User: Here are the two sequences. Residues are numbered sequentially along each chain, with the heavy chain and light chain counted separately.
Target: MHTCLTMPTFDLYCFPHCVDCEMLKEELRRRKIPFSNHDVSSSAAELTSMKVLTEGIVHFPVLVVDKDTEHIRVAAGLEDAKWLL
Starting antibody Fv: VH: EVQLVESGGGLVQPGGSLRLSCAASGFTIGDYRMSWVRQAPGKGLEWVANIGAFDGKTYYLDSLKGRFTISRDNAKNSLYLQMNSLRAEDTAVYYCARKQRGFKSGFDPWGQGTLVTVSS VL: DIQMTQSPSSLSASVGDRVTITCRASQGIGRFLAWYQQKPGKAPKLLLYAVDKLGSGVPSRFSGSGSGTDFTLTISSLQPEDFATYYCQQNLTRTYTFGQGTKVEIK

Predicted starting complex, target first:
């Protein structure tokens, strides 16, 4: 029981100077939600991984909740990403 | 023309097995998320399983895990549902459906359905 | 799992009536909602996706609204071919769920 708690994980896919990405990061920080930042501009592997998760959709920011689980949720674009918070 | 055609339904005894097939035409099946959705007589729609585009990851209705397996064969452009340990409550019309591209998309097209009857 | 609850379960209406059907999600799903129409003996047909976007060949008398947990399908002027069962469906999670259906019958 004491060891069965799992916390959701948040993975953010973005690029530098993305206004909507910075807005989402600010919201995550305000809510004190830890997240992993993935810069797709500096890594072809990160971009490819994002496109697999989004089934080809490219619309930043991309927010992924519980990435490696059956409960994965994926949103692209600021409005949709906010609904995952 | 984009089309899905299911086959393999029929009468089976409780505890038996059945494999459903869904032949896709007019598109490459591996490029889309594909689902099985069932409908018991006089009841509503119930999602059963799906298999993801590109990565092939599978997801199941919790109550069916371990009994049902979704798979696809890209060479035959076909989707499958292996159903084991069948029970009376599995009696339904089984539909194959393609999820359109995009996150907020819906399922289009659907196949005509194939009836599975689990009865002594 | 996200439960989808439709209201009403059935309704009777006349040709020309404005018909509304509601769908409530047990938790917020943003705009990850689709509507389907199903006639007896036929497969479901995609009616609306992303709350308010029309599926292929769907007439403009069909419209959708809502976000978060509460959604509405509206038929502005019911036609004879609109007598069917309507289902909402969330597609936020990979474990999709449907509402129980709303049957629209001719009065």
């Amino acid at each position: 029981m004491h060891t069965c708690l799992t916390m959701p994980t948040f993975d953010l896919y973005c690029f530098p100077h993305c206004v909507d990405c910075e807005m989402l990061k600010e919201e995550l920080r305000r809510r004190k939600i830890p997240f992993s930042n993935h810069d797709v501009s500096s890594s072809a592997a990160e971009l490819t991984s994002m496109k697999v998760l989004t089934e080809g959709i490219v619309h930043f920011p991309v927010l992924v909740v519980d990435k490696d689980t059956e409960h994965i949720r994926v949103a692209a674009g600021l409005e949709d990403a906010k609904w995952l918070l | 023309e984009v089309q899905l055609v299911e086959s393999g339904g029929g009468l089976v005894q409780p505890g038996g097995s059945l494999r459903l097939s869904c032949a896709a035409s007019g598109f490459t099946i591996g490029d889309y998320r594909m689902s099985w959705v069932r409908q018991a007589p006089g009841k509503g729609l119930e999602w059963v399983a799906n298999i993801g585009a590109f990565d092939g990851k599978t997801y199941y209705l919790d109550s069916l895990k371990g009994r049902f397996t979704i798979s696809r064969d890209n060479a035959k452009n076909s989707l499958y549902l292996q159903m084991n340990s069948l029970r009376a409550e599995d009696t339904a019309v089984y539909y194959c459906a393609r999820k359109q591209r995009g996150f907020k998309s819906g399922f289009d097209p659907w196949g005509q359905g194939t009836l599975v009857t689990v009865s002594s | 799992d996200i439960q989808m609850t439709q209201s009403p379960s059935s309704l009777s209406a006349s040709v020309g009536d404005r018909v509304t059907i509601t769908c409530r999600a047990s938790q917020g799903i943003g705009r990850f909602l689709a509507w389907y129409q199903q006639k007896p003996g036929k497969a479901p047909k995609l009616l609306l996706y992303a709350v308010d976007k029309l599926g292929s060949g769907v007439p403009s008398r069909f419209s959708g609204s809502g976000s978060g947990t509460d959604f509405t399908l509206t038929i502005s002027s019911l036609q004879p071919e609109d007598f069917a069962t309507y289902y909402c469906q969330q597609n936020l999670t990979r474990t999709y769920t449907f509402g129980q259906g709303t049957k629209v019958e001719i009065k």
What is the target, and where does the antibody sit on it?

Reply: The target is a glutaredoxin domain-containing protein from unclassified Candidatus Peregrinibacteria. The modelled site combines a helix end (K51 to T54), the loop after it (E55 to I57), a stretch from E70 through the strand R73 to A76, and a second helix with D80, W83 and L84. It therefore offers greasy surface dotted with the acids E55, E70 and D80. Everything here, structures and outcomes alike, is a plausible prediction from a structural model, not a measurement.

User: Trial 1 is heavy-chain R33→I. What does R33 do, and how does the swap fare?

Reply: R33 sits in CDR-H1 and forms a salt bridge with target E55. The variant scores far below the parent, which stays unchanged. The model no longer settles on a trustworthy placement for I33, so its contacts can't be read. A likely reason is charge: isoleucine cannot pair with E55.

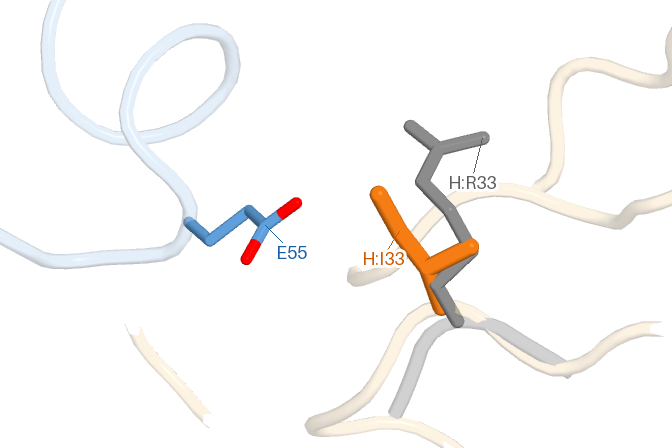
Heavy-chain R33→I beside target E55, with the old side chain in gray, the new one in orange and the target in blue. The close-ups each come from a single predicted structure, whose polar contacts are dashed; a bond that most other predictions lack is treated as absent in the text.

User: Trial 2 combines heavy-chain A53→S and F103→M with light-chain L92→E.

Reply: A53, in CDR-H2, only grazes E55. F103, in CDR-H3, lies against T54, I57, V74 and A76, while L92, in CDR-L3, rests on L84. Predicted binding is essentially unchanged, and the parent is kept. M103 holds T54 and V74 but loses I57 and A76; E92 keeps L84 and adds a salt bridge to target R73. The lost and gained contacts may offset each other, though the swaps can't be separated.

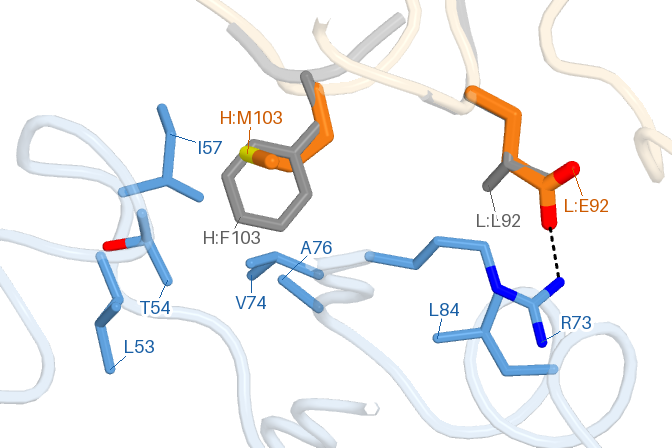
Heavy-chain F103→M and light-chain L92→E, with target L53, T54, I57, R73, V74, A76 and L84.

User: Trial 3 takes heavy-chain D55→L and G102→E together with light-chain R94→H.

Reply: D55, in CDR-H2, touches V52, and G102, in CDR-H3, makes slight contact with I57. Light-chain R94, in CDR-L3, uses its side chain to hydrogen-bond the backbone of L53 and also covers I72. Predicted affinity decreases sharply, so none of the three is carried forward. The variant has no reliable pose to inspect. Histidine is shorter than arginine and may not replace both of its contacts, but the blame can't be assigned to one swap.

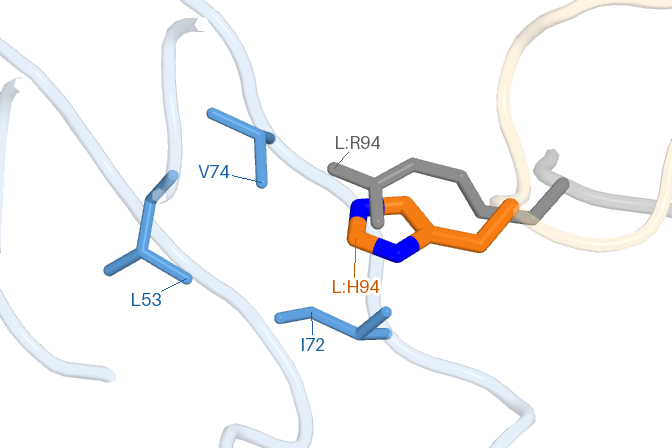
Light-chain R94→H near target L53, I72 and V74.

User: Trial 4 puts heavy-chain R33→V and D55→F with light-chain R94→M.

Reply: The old residues do the jobs already described: R33 pairs with E55, D55 touches V52, and R94 bonds to the L53 backbone while covering I72. The trio underperforms the parent in silico by a wide margin, and the parent stands. Again the modelled placement is too uncertain to read. Two arginines are replaced by uncharged side chains, a plausible cause given the acid at E55, although D55→F could contribute.

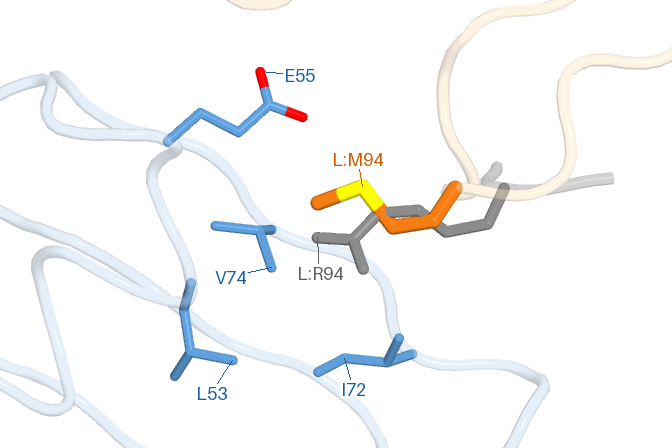
Light-chain R94→M near target L53, E55, I72 and V74.

User: Trial 5 is a single swap, heavy-chain G102→W. That is a big jump in size.

Reply: It is, at a CDR-H3 position where glycine only brushes I57. The result is level with the parent, which remains in place. W102 finds no lasting contact with the target, and heavy-chain Y59, in CDR-H2, loses its packing on I72. The large ring probably points its bulk away from useful surface, so its size buys nothing.

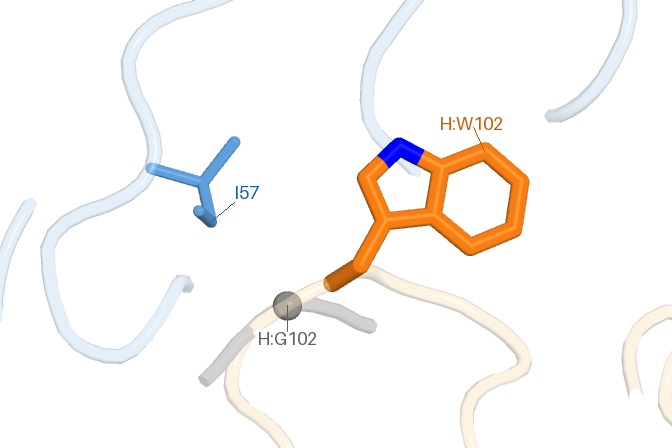
Heavy-chain G102→W near target I57.

User: Trial 6 is heavy-chain F103→W, alone.

Reply: F103 covers T54, I57, V74 and A76 in the parent. The variant scores above it, so W103 is carried forward. The tryptophan lies on I72, R73 and V74, and light-chain R94 shifts from I72 to a salt bridge with E55. The larger aromatic surface and the new charge pair may both help.

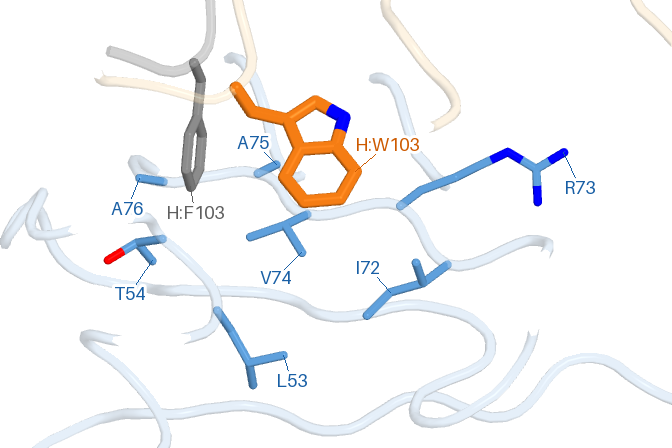
Heavy-chain F103→W with target L53, T54, I72, R73, V74, A75 and A76.

User: Trial 7 starts from that W103 parent: heavy-chain F54→L and W103→S, plus light-chain R94→K.

Reply: In this parent, F54, in CDR-H2, has no lasting target contact. W103 covers I72, R73 and V74, and R94 pairs with E55. Predicted binding is reduced, and the parent keeps W103. S103 merely grazes T54 and V74, L54 grazes V52, and K94 rests on I72 without the E55 salt bridge. Small, polar serine gives up much of the greasy contact, a probable factor, but the three effects are entangled.

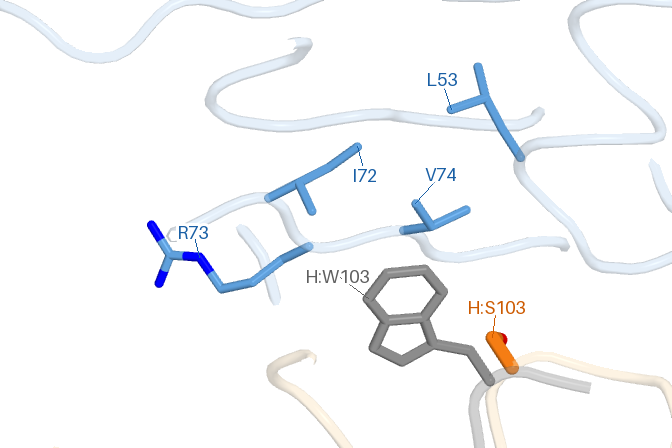
Heavy-chain W103→S with target L53, I72, R73 and V74.

User: Trial 8 changes the same position alone, heavy-chain W103→L.

Reply: The tryptophan's contacts are still I72, R73 and V74. The leucine variant outperforms its parent in silico, and L103 replaces W103 in the new parent. L103 nestles against T54, V74, A75 and A76. Light-chain L92 regains L84, and R94 returns to I72, giving up its salt bridge with E55. Leucine's compact, nonpolar side chain seems to suit the small residues on this strand.

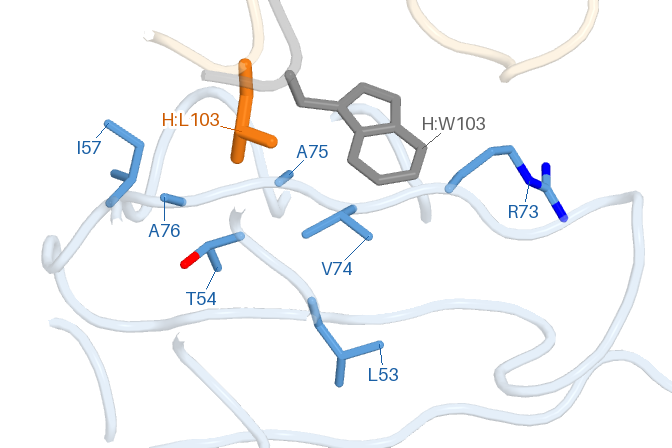
Heavy-chain W103→L with target L53, T54, I57, R73, V74, A75 and A76.

User: Trial 9, on the L103 parent, joins heavy-chain F54→P and Y59→K with light-chain G30→F.

Reply: F54 now packs on E55, Y59 covers E70 and I72, and G30, in CDR-L1, brushes W83. Predicted affinity falls a long way, and the parent is retained. No dependable pose emerges, so the contacts don't explain the drop. Rigid proline in a loop is one suspect; bulky phenylalanine in place of glycine is another.

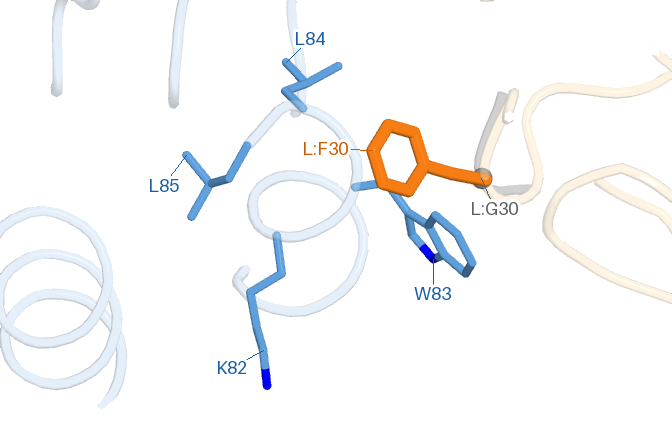
Light-chain G30→F, laid onto the earlier design's pose, near target K82, W83, L84 and L85.

User: Trial 10 groups heavy-chain F54→L and D55→G with light-chain T93→E.

Reply: F54 packs on E55, D55 on V52, and T93, in CDR-L3, on R73. The variant lands about even with the parent, which is kept. L54 moves onto V52, and G55 barely reaches that residue. E93 contacts H71 and R73 and hydrogen-bonds to H71. An acid beside basic R73 is reasonable chemistry, and it may balance what G55 gives up.

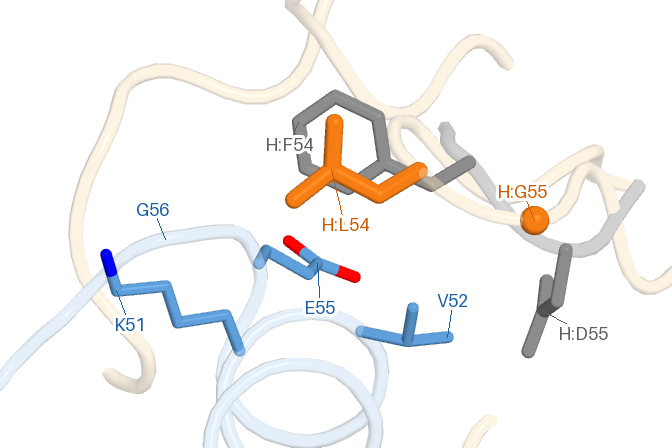
Heavy-chain F54→L and D55→G with target K51, V52, E55 and G56.

User: Trial 11 is heavy-chain F107→L. Does that residue touch the target?

Reply: No, F107 is in CDR-H3 but has no lasting target contact. The swap leaves predicted binding about where it was, and the parent is unchanged. L107 doesn't touch the target either, which fits the flat result.

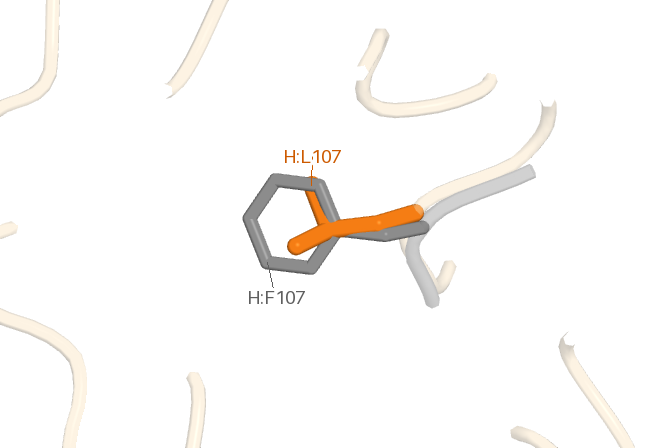
Heavy-chain F107→L, with no target residue close enough to be drawn.

User: Trial 12 has three heavy-chain swaps: F54→H, Y59→S and K104→H.

Reply: F54 packs on E55, and Y59 on E70 and I72. K104, in CDR-H3, forms a salt bridge with D80. The set scores far below the parent, so all three are dropped. H54 and S59 lose lasting contact, H104 keeps only a hydrogen bond to D80, and light-chain F32 no longer covers A75. Lost packing and a weaker charge pair probably add up, in shares that can't be told.

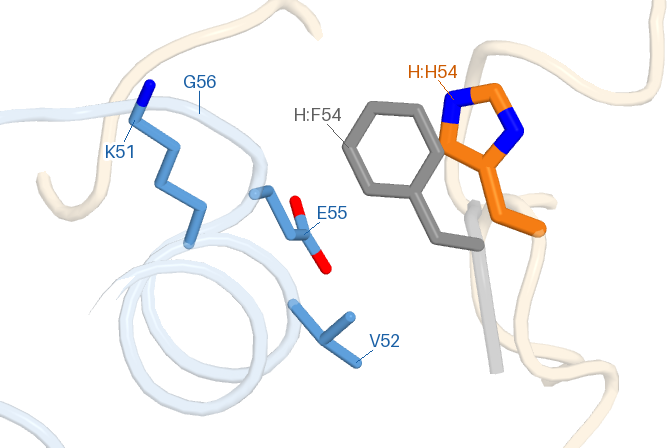
Heavy-chain F54→H with target K51, V52, E55 and G56.

User: Trial 13 pairs heavy-chain R33→Q with light-chain G30→S and F32→V.

Reply: R33 has its salt bridge with E55, G30 brushes W83, and F32, in CDR-L1, packs on A75 and D80. Predicted binding is strongly reduced, and the parent holds. Q33 still packs on and hydrogen-bonds to E55, S30 packs on W83, and heavy-chain R101 gains a hydrogen bond to the E55 backbone. V32, however, touches nothing lasting, and Y59 leaves I72. Neutral glutamine can't restore the salt bridge, and valine is smaller than phenylalanine; either loss could matter.

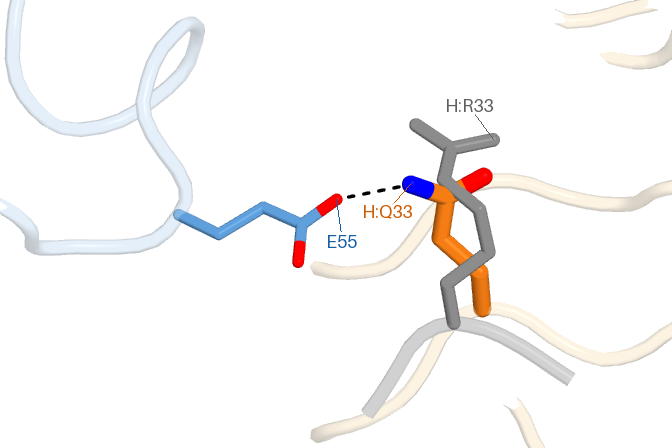
Heavy-chain R33→Q near target E55.

User: Trial 14 isolates heavy-chain F54→L.

Reply: F54 packs on E55. Replacing it alone gives a score close to the parent's, and F54 stays. L54 makes only light contact with K51, V52 and E55. Both side chains are nonpolar, which may be why the exchange costs little.

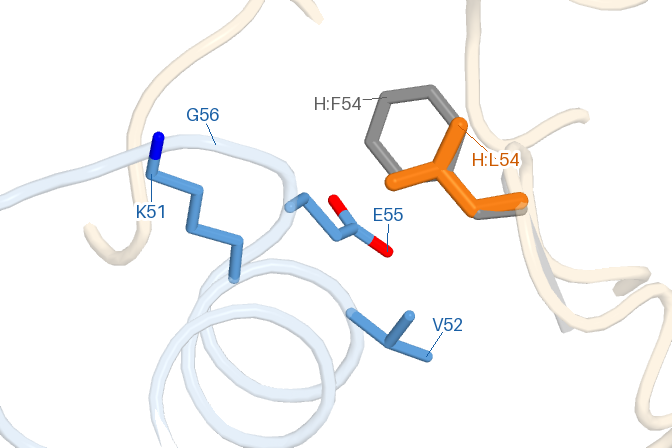
Heavy-chain F54→L with target K51, V52, E55 and G56.

User: Trial 15 brings F54→L back with two more heavy-chain swaps, G52→L and F107→L.

Reply: G52, in CDR-H2, just brushes E55, F54 packs on it, and F107 has no lasting contact. The trio scores above the parent, and all three swaps are carried forward. L52 and L54 both pack on E55, and the backbone of A53 hydrogen-bonds to it. In exchange, K57 loses a salt bridge with D68, and Y59 loses I72. Since F54→L and F107→L were each neutral alone, G52→L is the likeliest source of the gain, through added nonpolar surface. It was never tested alone, so a joint effect remains possible.

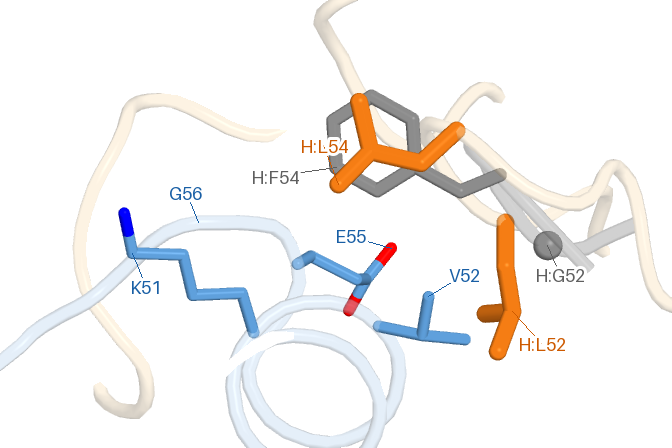
Heavy-chain G52→L and F54→L with target K51, V52, E55 and G56.

User: Which design is best overall, and how does it differ from the start?

Reply: The best is the parent left by trial 15. It carries heavy-chain G52→L, F54→L, F103→L and F107→L, with the light chain untouched, and it scores far above the start.
Best design: VH: EVQLVESGGGLVQPGGSLRLSCAASGFTIGDYRMSWVRQAPGKGLEWVANILALDGKTYYLDSLKGRFTISRDNAKNSLYLQMNSLRAEDTAVYYCARKQRGLKSGLDPWGQGTLVTVSS VL: DIQMTQSPSSLSASVGDRVTITCRASQGIGRFLAWYQQKPGKAPKLLLYAVDKLGSGVPSRFSGSGSGTDFTLTISSLQPEDFATYYCQQNLTRTYTFGQGTKVEIK

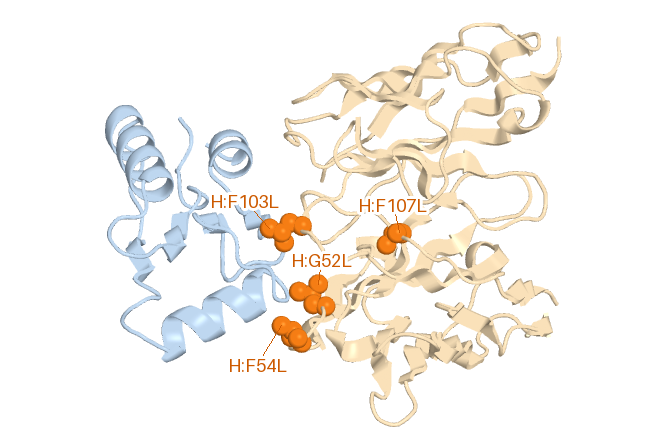
The whole complex, with the target in pale blue, the binder in pale orange and the side chains that differ from the start as orange spheres.

User: So what does this target want from a binder?

Reply: The predictions favor a positive charge facing E55. Heavy-chain R33→I fails alone, and V and Q appear only in sets that score far lower, so arginine is the safe choice at 33. Around it, leucine at 52 and 54 adds nonpolar cover. Position 54 accepts F or L, while P and H occur only in losing sets.

Heavy-chain 103 wants a nonpolar side chain against T54 and the V74 to A76 strand. Leucine scores above tryptophan, which scores above phenylalanine; methionine looks neutral in a mixed set, and serine belongs to a losing one.

Keep heavy-chain K104 for D80 and light-chain R94 for the L53 backbone and I72. K104→H and R94→H, M or K all sit in losing sets, so the case is suggestive, not isolated. The same caution covers Y59 and light-chain F32, where the losing sets cut contact. K65, paired with E70, is untested.

Some positions are more forgiving. Heavy-chain 102 gains nothing from tryptophan, and 107 takes F or L. Light-chain 92 and 93 accept glutamate near R73, at least within neutral sets. Above all, the predictions advise against removing the charge that faces E55, or trading greasy contact at 103 for a small polar side chain.